The binder, a nanobody, covers a surface of an AraC family transcriptional regulator from Rhodobacterales, where helices and a trailing loop display positively charged and aromatic side chains. All structures and binding outcomes here are computed, not measured.

Target sequence: MLDVSPRSLQRLLMEQGTTFSRIVERSRRQSAFQLLVREDLSVTEVAEKLGYSDPSNFGRAFRKWTGQSPNRWRKRRCDKRKV

Starting binder: DVQLQESGGGSVQAGGSLTLSCTASGLDSGFYDLGWYRQAPGKERELIATILFFGKIKYKDSVQGRFIITRDNTGDNTKSTVTLQMNRLKPEDTAVYYCNTEDIMTGKETWGQGTRVTVSS

This is the structural model for those sequences.
């Protein structure tokens, strides 16, 4: 049985909120990466599926995550995934 | 930093089976492709089996249907064990086998030291 002080409970709730935010952010980025590895989708189509009204907004977000444009990242992935 | 340790290599007669294991540690909460490569004498290293960061599995045609790659799904993304079950081995499968990870965001790869597999006829 947990014996938790009020301060310890507050800290636990903050940690759970931070953990949830990290999971949501990770899921969103995973969706972007997963959609981009589909060679049948253009970058514009990927941006639309992710809810970006403007493909350039997606491009900026993606570059912030990876340091690369979506097209350059996709090309690198395609070259490395060959089996 | 990611660290990889392969094990399970050895010698086997054609038609036999071996299981390779790779323990990957030092993973963070990032996105990684996991894979097995091999390098036969006088040949270039080749990717033979991979688990992509979203779970899709791909095999080189020469091993499709004979090799099975799996990953431990216990939930901690900072550590994984990747297994390659190799069945119906052929002399052509003789090679040094390497475990590999790639951080898909940066492209950084980490390689194990390799484990030798010898298949005699």
């Amino acid at each position: 049985m947990l014996d938790v002080s009020p301060r310890s409970l507050q800290r636990l709730l903050m940690e759970q909120g931070t953990t949830f935010s990290r999971i949501v952010e990770r899921s969103r980025r995973q969706s972007a990466f997963q959609l981009l590895v589909r060679e049948d989708l253009s970058v514009t189509e990927v941006a639309e599926k992710l809810g970006y009204s403007d493909p350039s907004n997606f491009g900026r977000a993606f570059r912030k995550w990876t340091g690369q444009s979506p097209n350059r990242w996709r090309k690198r992935r395609c070259d490395k995934r060959k089996v | 930093d990611v660290q990889l340790q392969e094990s399970g290599g050895g010698s086997v007669q054609a038609g036999g089976s071996l299981t390779l294991s790779c323990t990957a540690s030092g993973l963070d909460s990032g996105f990684y492709d996991l894979g097995w490569y091999r390098q036969a004498p006088g040949k270039e290293r080749e990717l033979i089996a991979t688990i992509l960061f979203f779970g899709k599995i791909k095999y080189k045609d020469s091993v499709q249907g004979r090799f099975i790659i799996t990953r431990d799904n216990t939930g901690d993304n900072t550590k994984s064990t990747v297994t390659l079950q190799m069945n119906r081995l052929k002399p052509e499968d003789t090679a040094v086998y390497y475990c590999n990870t790639e951080d898909i965001m940066t492209g950084k790869e980490t390689w194990g030291q390799g484990t030798r597999v010898t298949v005699s006829s």

Numbering is sequential along each chain. Replaced residues are the binder's, and the residues they touch are the target's. Each trial is compared with the parent, the best design so far.

## Trial 1

With G to S at position 30 and I to V at position 104, is the binder stronger or weaker? In CDR1, G30's backbone hydrogen-bonds to R26. In CDR3, I104 rests against F33, W73 and R77, its backbone bonding to W73 and R76.

Prediction: Neither, so the parent stays. S30 only grazes R26, while V104 keeps isoleucine's contacts, suggesting that either branched hydrophobic side chain fits.

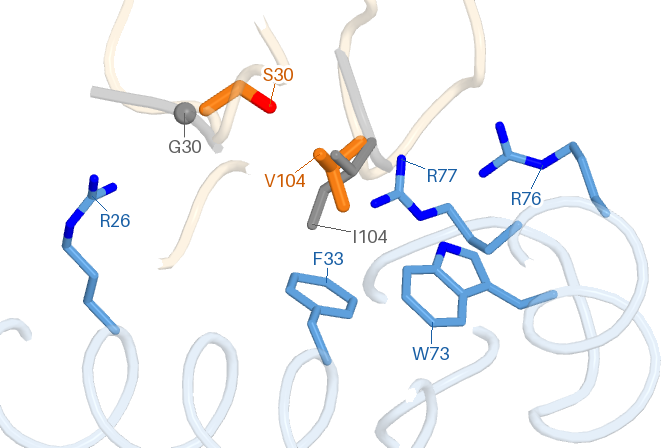
G to S at position 30 and I to V at position 104, with old side chains gray, new ones orange, and target R26, F33 and W73 blue. Only one of the repeated predictions is pictured each time, with dashes for its possible hydrogen bonds; the text goes by what most predictions agree on, which may be fewer bonds.

## Trial 2

Do F to H at position 31 and G to N at position 107 affect binding? F31 lies against R26, R29, Q30 and F33; G107 brushes R76 and K80.

Prediction: They seem to: binding weakens greatly. No reliable pose emerges. Polar histidine may fill phenylalanine's place poorly, though either replacement could be responsible.

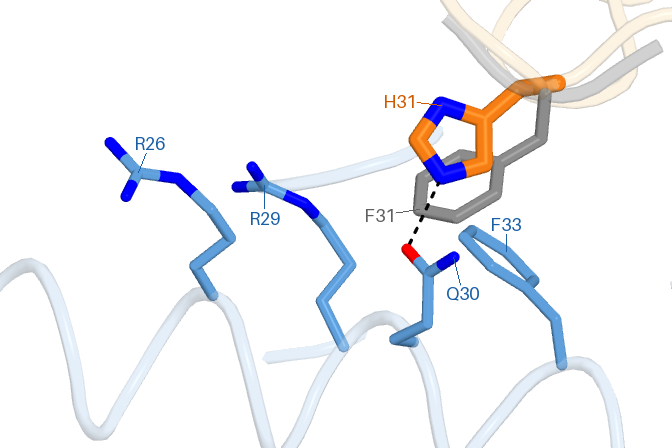
F to H at position 31, beside target R26, R29, Q30 and F33.

## Trial 3

Are F to I at position 31 and F to W at position 53 enhancing, neutral or detrimental? Both phenylalanines touch Q30 and F33; F31 also meets R26 and R29, and F53, in CDR2, meets Q34.

Prediction: Detrimental. I31 skims Q30 and F33, W53 keeps F33 and Q34, and binder S29 and G30 lose their backbone bonds to R26. Isoleucine may lack the flat face that seats CDR1.

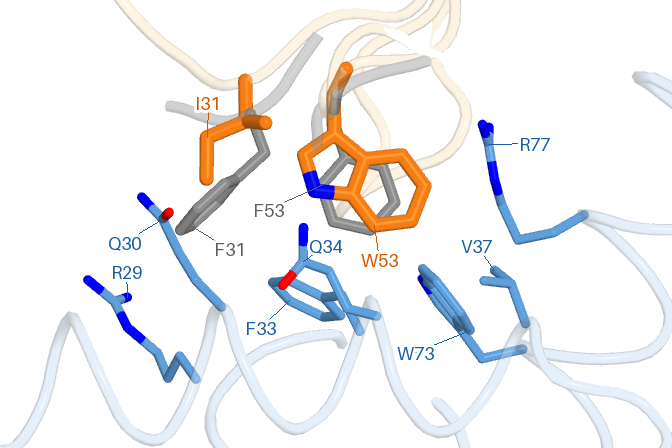
F to I at position 31 and F to W at position 53, near target Q30, F33 and Q34.

## Trial 4

Do G to Y at position 30 and F to R at position 53 make a stronger or weaker candidate? G30's backbone bonds to R26, and F53 covers Q30, F33 and Q34.

Prediction: Weaker, it seems. The binder's placement is uncertain, but arginine plausibly suits this positive surface poorly.

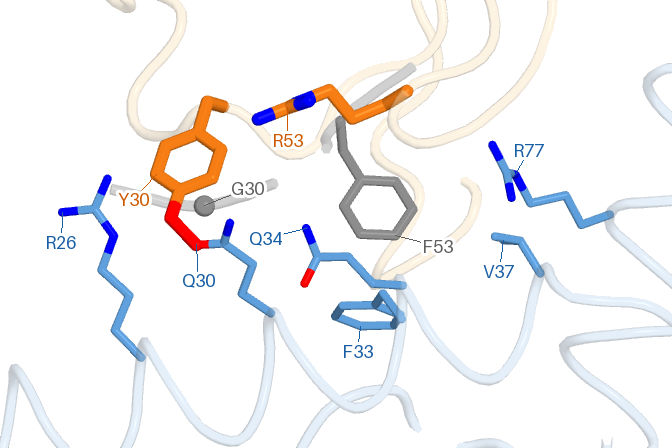
G to Y at position 30 and F to R at position 53, near target R26, F33 and Q34.

## Trial 5

What are I to V at position 104 and M to S at position 105 likely to do? I104 contacts F33, W73, R76 and R77; M105 leans on F33 and W65.

Prediction: Likely enhance binding, and both carry forward. V104 keeps all but R77, and S105's backbone bonds to R76, although binder E109 loses its salt bridge to K80. A smaller residue at 105 may let CDR3 settle better, but serine is not tested alone.

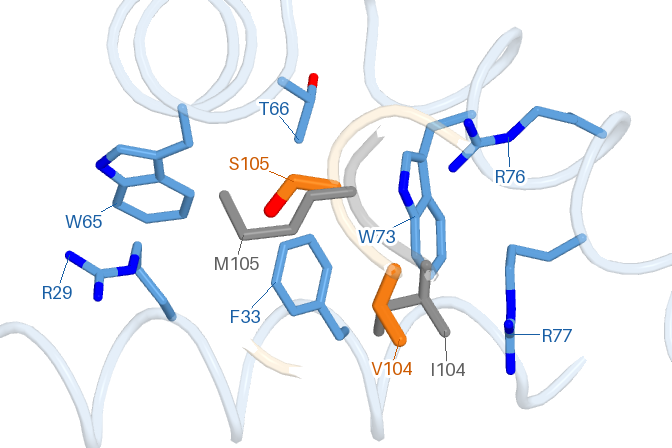
I to V at position 104 and M to S at position 105, near target F33, W65, W73 and R76.

## Trial 6

Do F to D at position 31 and E to L at position 109 do anything to binding? F31 spans R26, R29, Q30 and F33, while E109 now scarcely reaches K80.

Prediction: Yes, they weaken it. D31 forms a salt bridge with R29 and a hydrogen bond with Q30; L109 finds no lasting partner. Binder S29 releases R26, and binder K58 leaves V83. Charge pairing apparently cannot offset the lost packing.

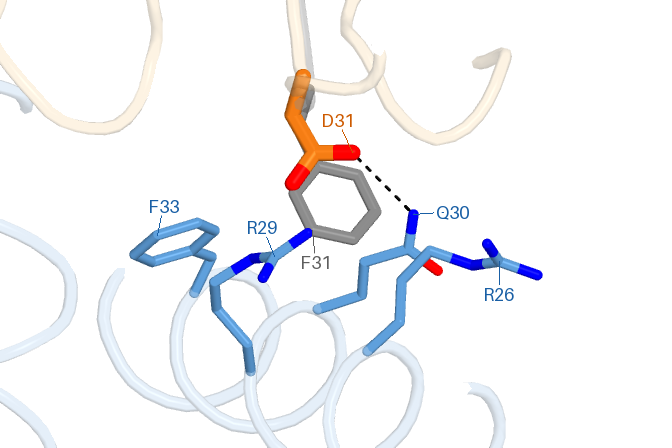
F to D at position 31, beside target R29 and Q30.

## Trial 7

With D to R at position 33 and F to Y at position 54, is binding stronger or weaker? D33 forms salt bridges with R77 and R81, and F54 rests on Q34.

Prediction: Much weaker. The complex has no dependable arrangement. Reversing the charge probably turns attraction to those arginines into repulsion.

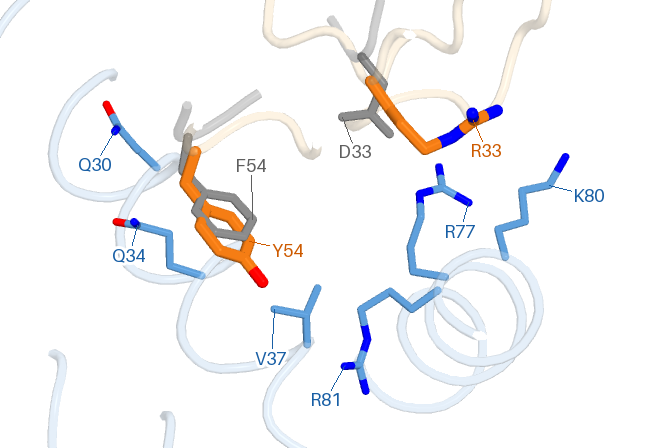
D to R at position 33 and F to Y at position 54, near target Q34, R77 and R81.

## Trial 8

Does binding change with F to Y at positions 31 and 53? F31 contacts R26, R29, Q30 and F33; F53 contacts Q30, F33, Q34 and R77.

Prediction: It seems to weaken sharply. The binder cannot be placed confidently. Perhaps one or both sites cannot accommodate an added hydroxyl.

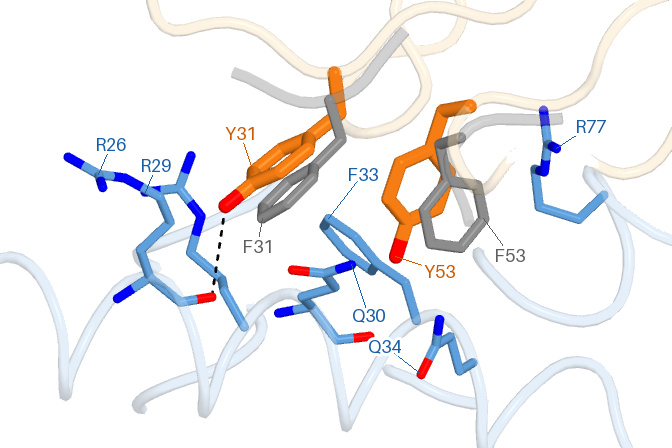
F to Y at positions 31 and 53, around target Q30 and F33.

## Trial 9

How would you classify T to W at position 50 with F to S at position 53: enhancing, neutral or detrimental? T50 hydrogen-bonds to R81, while F53 lies across Q30, F33, Q34 and R77.

Prediction: Detrimental. W50 leans on R81, S53 holds nothing steadily, and binder T106 loses its backbone bond to R76. Binder F54 picks up Q30 and F33, and binder E102 pairs with R76, seemingly without making up for the missing ring.

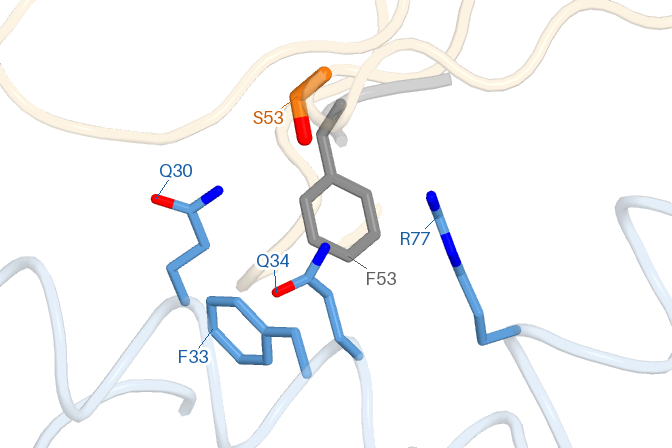
F to S at position 53, beside target Q30, F33, Q34 and R77.

## Trial 10

Is the candidate stronger or weaker with F to W at position 31 and V to F at position 104? F31 sits against R26, R29, Q30 and F33; V104 packs against F33 and W73.

Prediction: Far weaker, it seems. No convincing pose results. Either larger side chain could crowd the area around target F33.

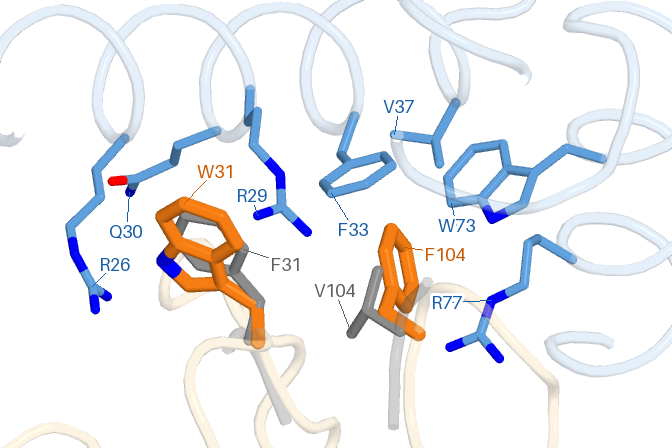
F to W at position 31 and V to F at position 104, near target F33 and W73.

## Trial 11

What is the likely effect of G to S at position 30 with D to S at position 33? G30's backbone bonds to R26, and D33 pairs with R77 and R81.

Prediction: Likely much diminished binding, with the pose unresolved. Since S30 is tolerated in trial 1, losing aspartate's negative charge is the likelier cause.

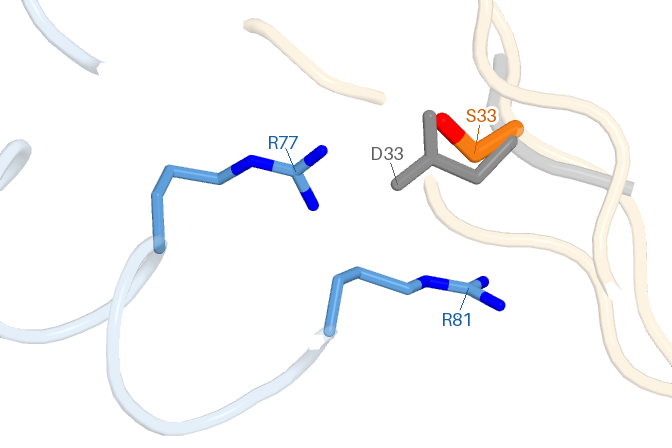
D to S at position 33, beside target R77 and R81.

## Trial 12

Do S to D at position 29 and F to T at position 54 matter for binding? S29's backbone bonds to R26, and F54 touches Q34.

Prediction: Yes, they strengthen it, and both join the parent. D29 keeps the backbone bond, T54 hardly meets Q34, and binder E102 and E109 regain K80. Added negative charge may suit this surface, but the contacts do not single out a cause.

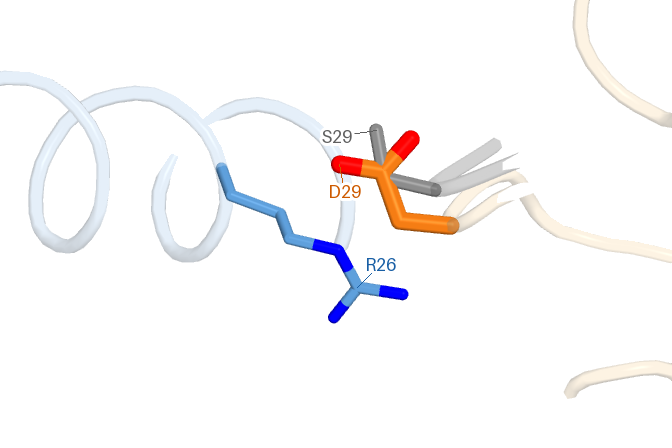
S to D at position 29, beside target R26.

## Trial 13

Would V to Q at position 104 and G to E at position 107 give a stronger or weaker binder? V104 nestles against F33 and W73; G107's backbone now bonds to K80.

Prediction: Much weaker, without a trustworthy pose. Polar glutamine may suit the aromatic patch poorly, or position 107 may need glycine's flexibility.

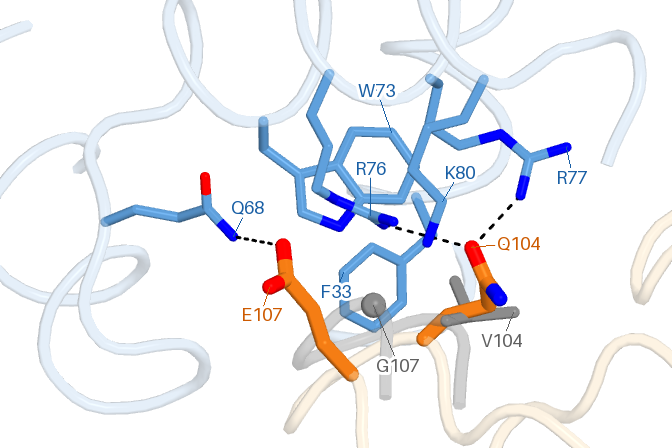
V to Q at position 104 and G to E at position 107, near target F33, W73 and K80.

## Trial 14

Is binding affected by D to I at position 29 and S to R at position 105? Their backbones currently bond to R26 and R76, respectively.

Prediction: It seems to weaken. I29 makes no stable contact, and R105 reaches F33 but approaches R29, which probably repels it. Despite gains elsewhere, including a salt bridge from binder D28 to R26, binder E102 loses R77 and binder V104 loses F33.

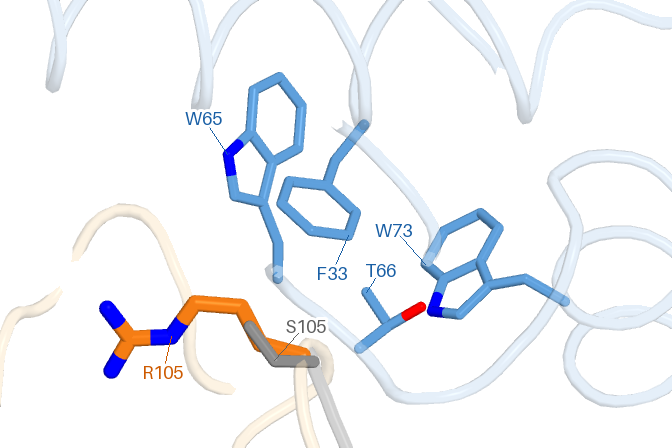
S to R at position 105, near target F33, W65, T66 and W73.

## Trial 15

Are D to W at position 29 and L to M at position 34 enhancing, neutral or detrimental? D29's backbone bonds to R26; L34 has no regular target contact.

Prediction: Enhancing, and both are kept. W29 packs against R22, I23 and R26, its backbone bonding to R26 and R29, while M34 stays clear of the target. Binder F53 gains V37 and framework N77 gains R26, although binder L47 and E109 lose their contacts. Tryptophan's broad ring probably helps by covering more helix, though methionine could contribute indirectly.

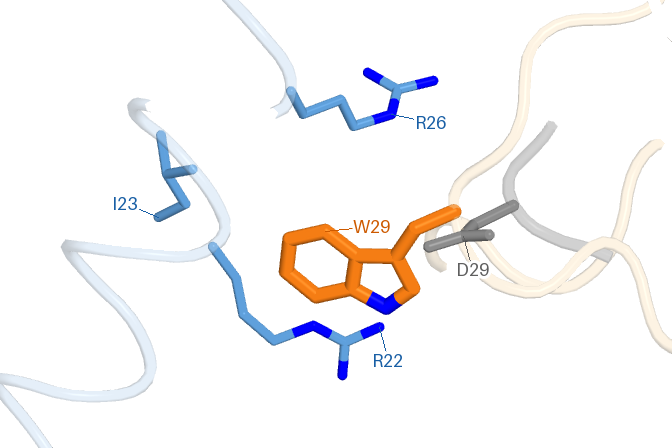
D to W at position 29, beside target R22, I23 and R26.

## Trial 16

Do F to Y at position 31 and S to D at position 105 yield a stronger or weaker candidate? F31 still contacts R26, R29, Q30 and F33; S105 now touches T66.

Prediction: Far weaker, it seems. No pose is well supported. Y31 recurs from trial 8, casting suspicion on its hydroxyl, but D105 may also fit poorly.

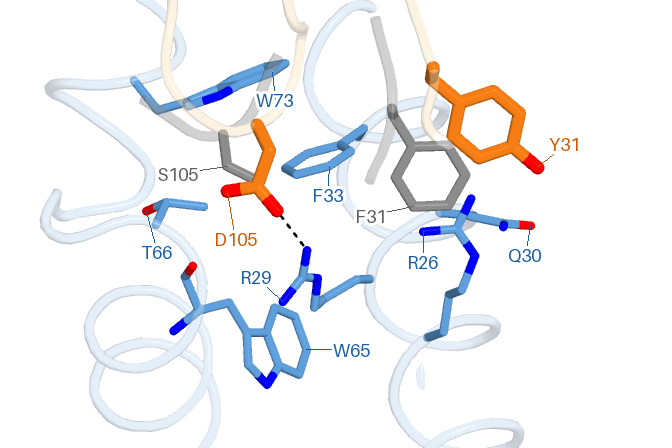
F to Y at position 31 and S to D at position 105, near target R29, F33 and T66.

## What does this target want?

The best design comes from trial 15 and carries W29, M34, T54, V104 and S105. It is predicted to bind far better than the starting binder, with a confidently modelled interface.

Final binder: DVQLQESGGGSVQAGGSLTLSCTASGLDWGFYDMGWYRQAPGKERELIATILFTGKIKYKDSVQGRFIITRDNTGDNTKSTVTLQMNRLKPEDTAVYYCNTEDVSTGKETWGQGTRVTVSS

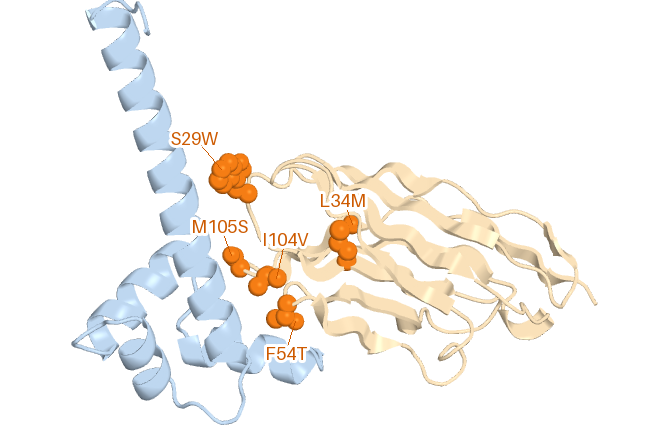
The final complex, with the target pale blue, the binder pale orange, and side chains differing from the start as orange spheres.

The predictions favor hydrophobic packing around target F33: phenylalanine at binder positions 31 and 53, and valine or isoleucine at 104, whose backbone bonds to target W73 and R76. They also favor tryptophan at binder position 29, against the helix bearing R22 and R26, and a small serine at 105. Acidic binder residues D28, D33 and E102 complete the modelled interface, pairing with target R22, R77, K80 and K82.

They disfavor replacing either phenylalanine, even with tyrosine, removing the charge at binder position 33, placing bulky or polar side chains at 104, replacing binder G107, and adding arginine opposite this positive surface. Because replacements come in pairs, each single-position preference remains an inference.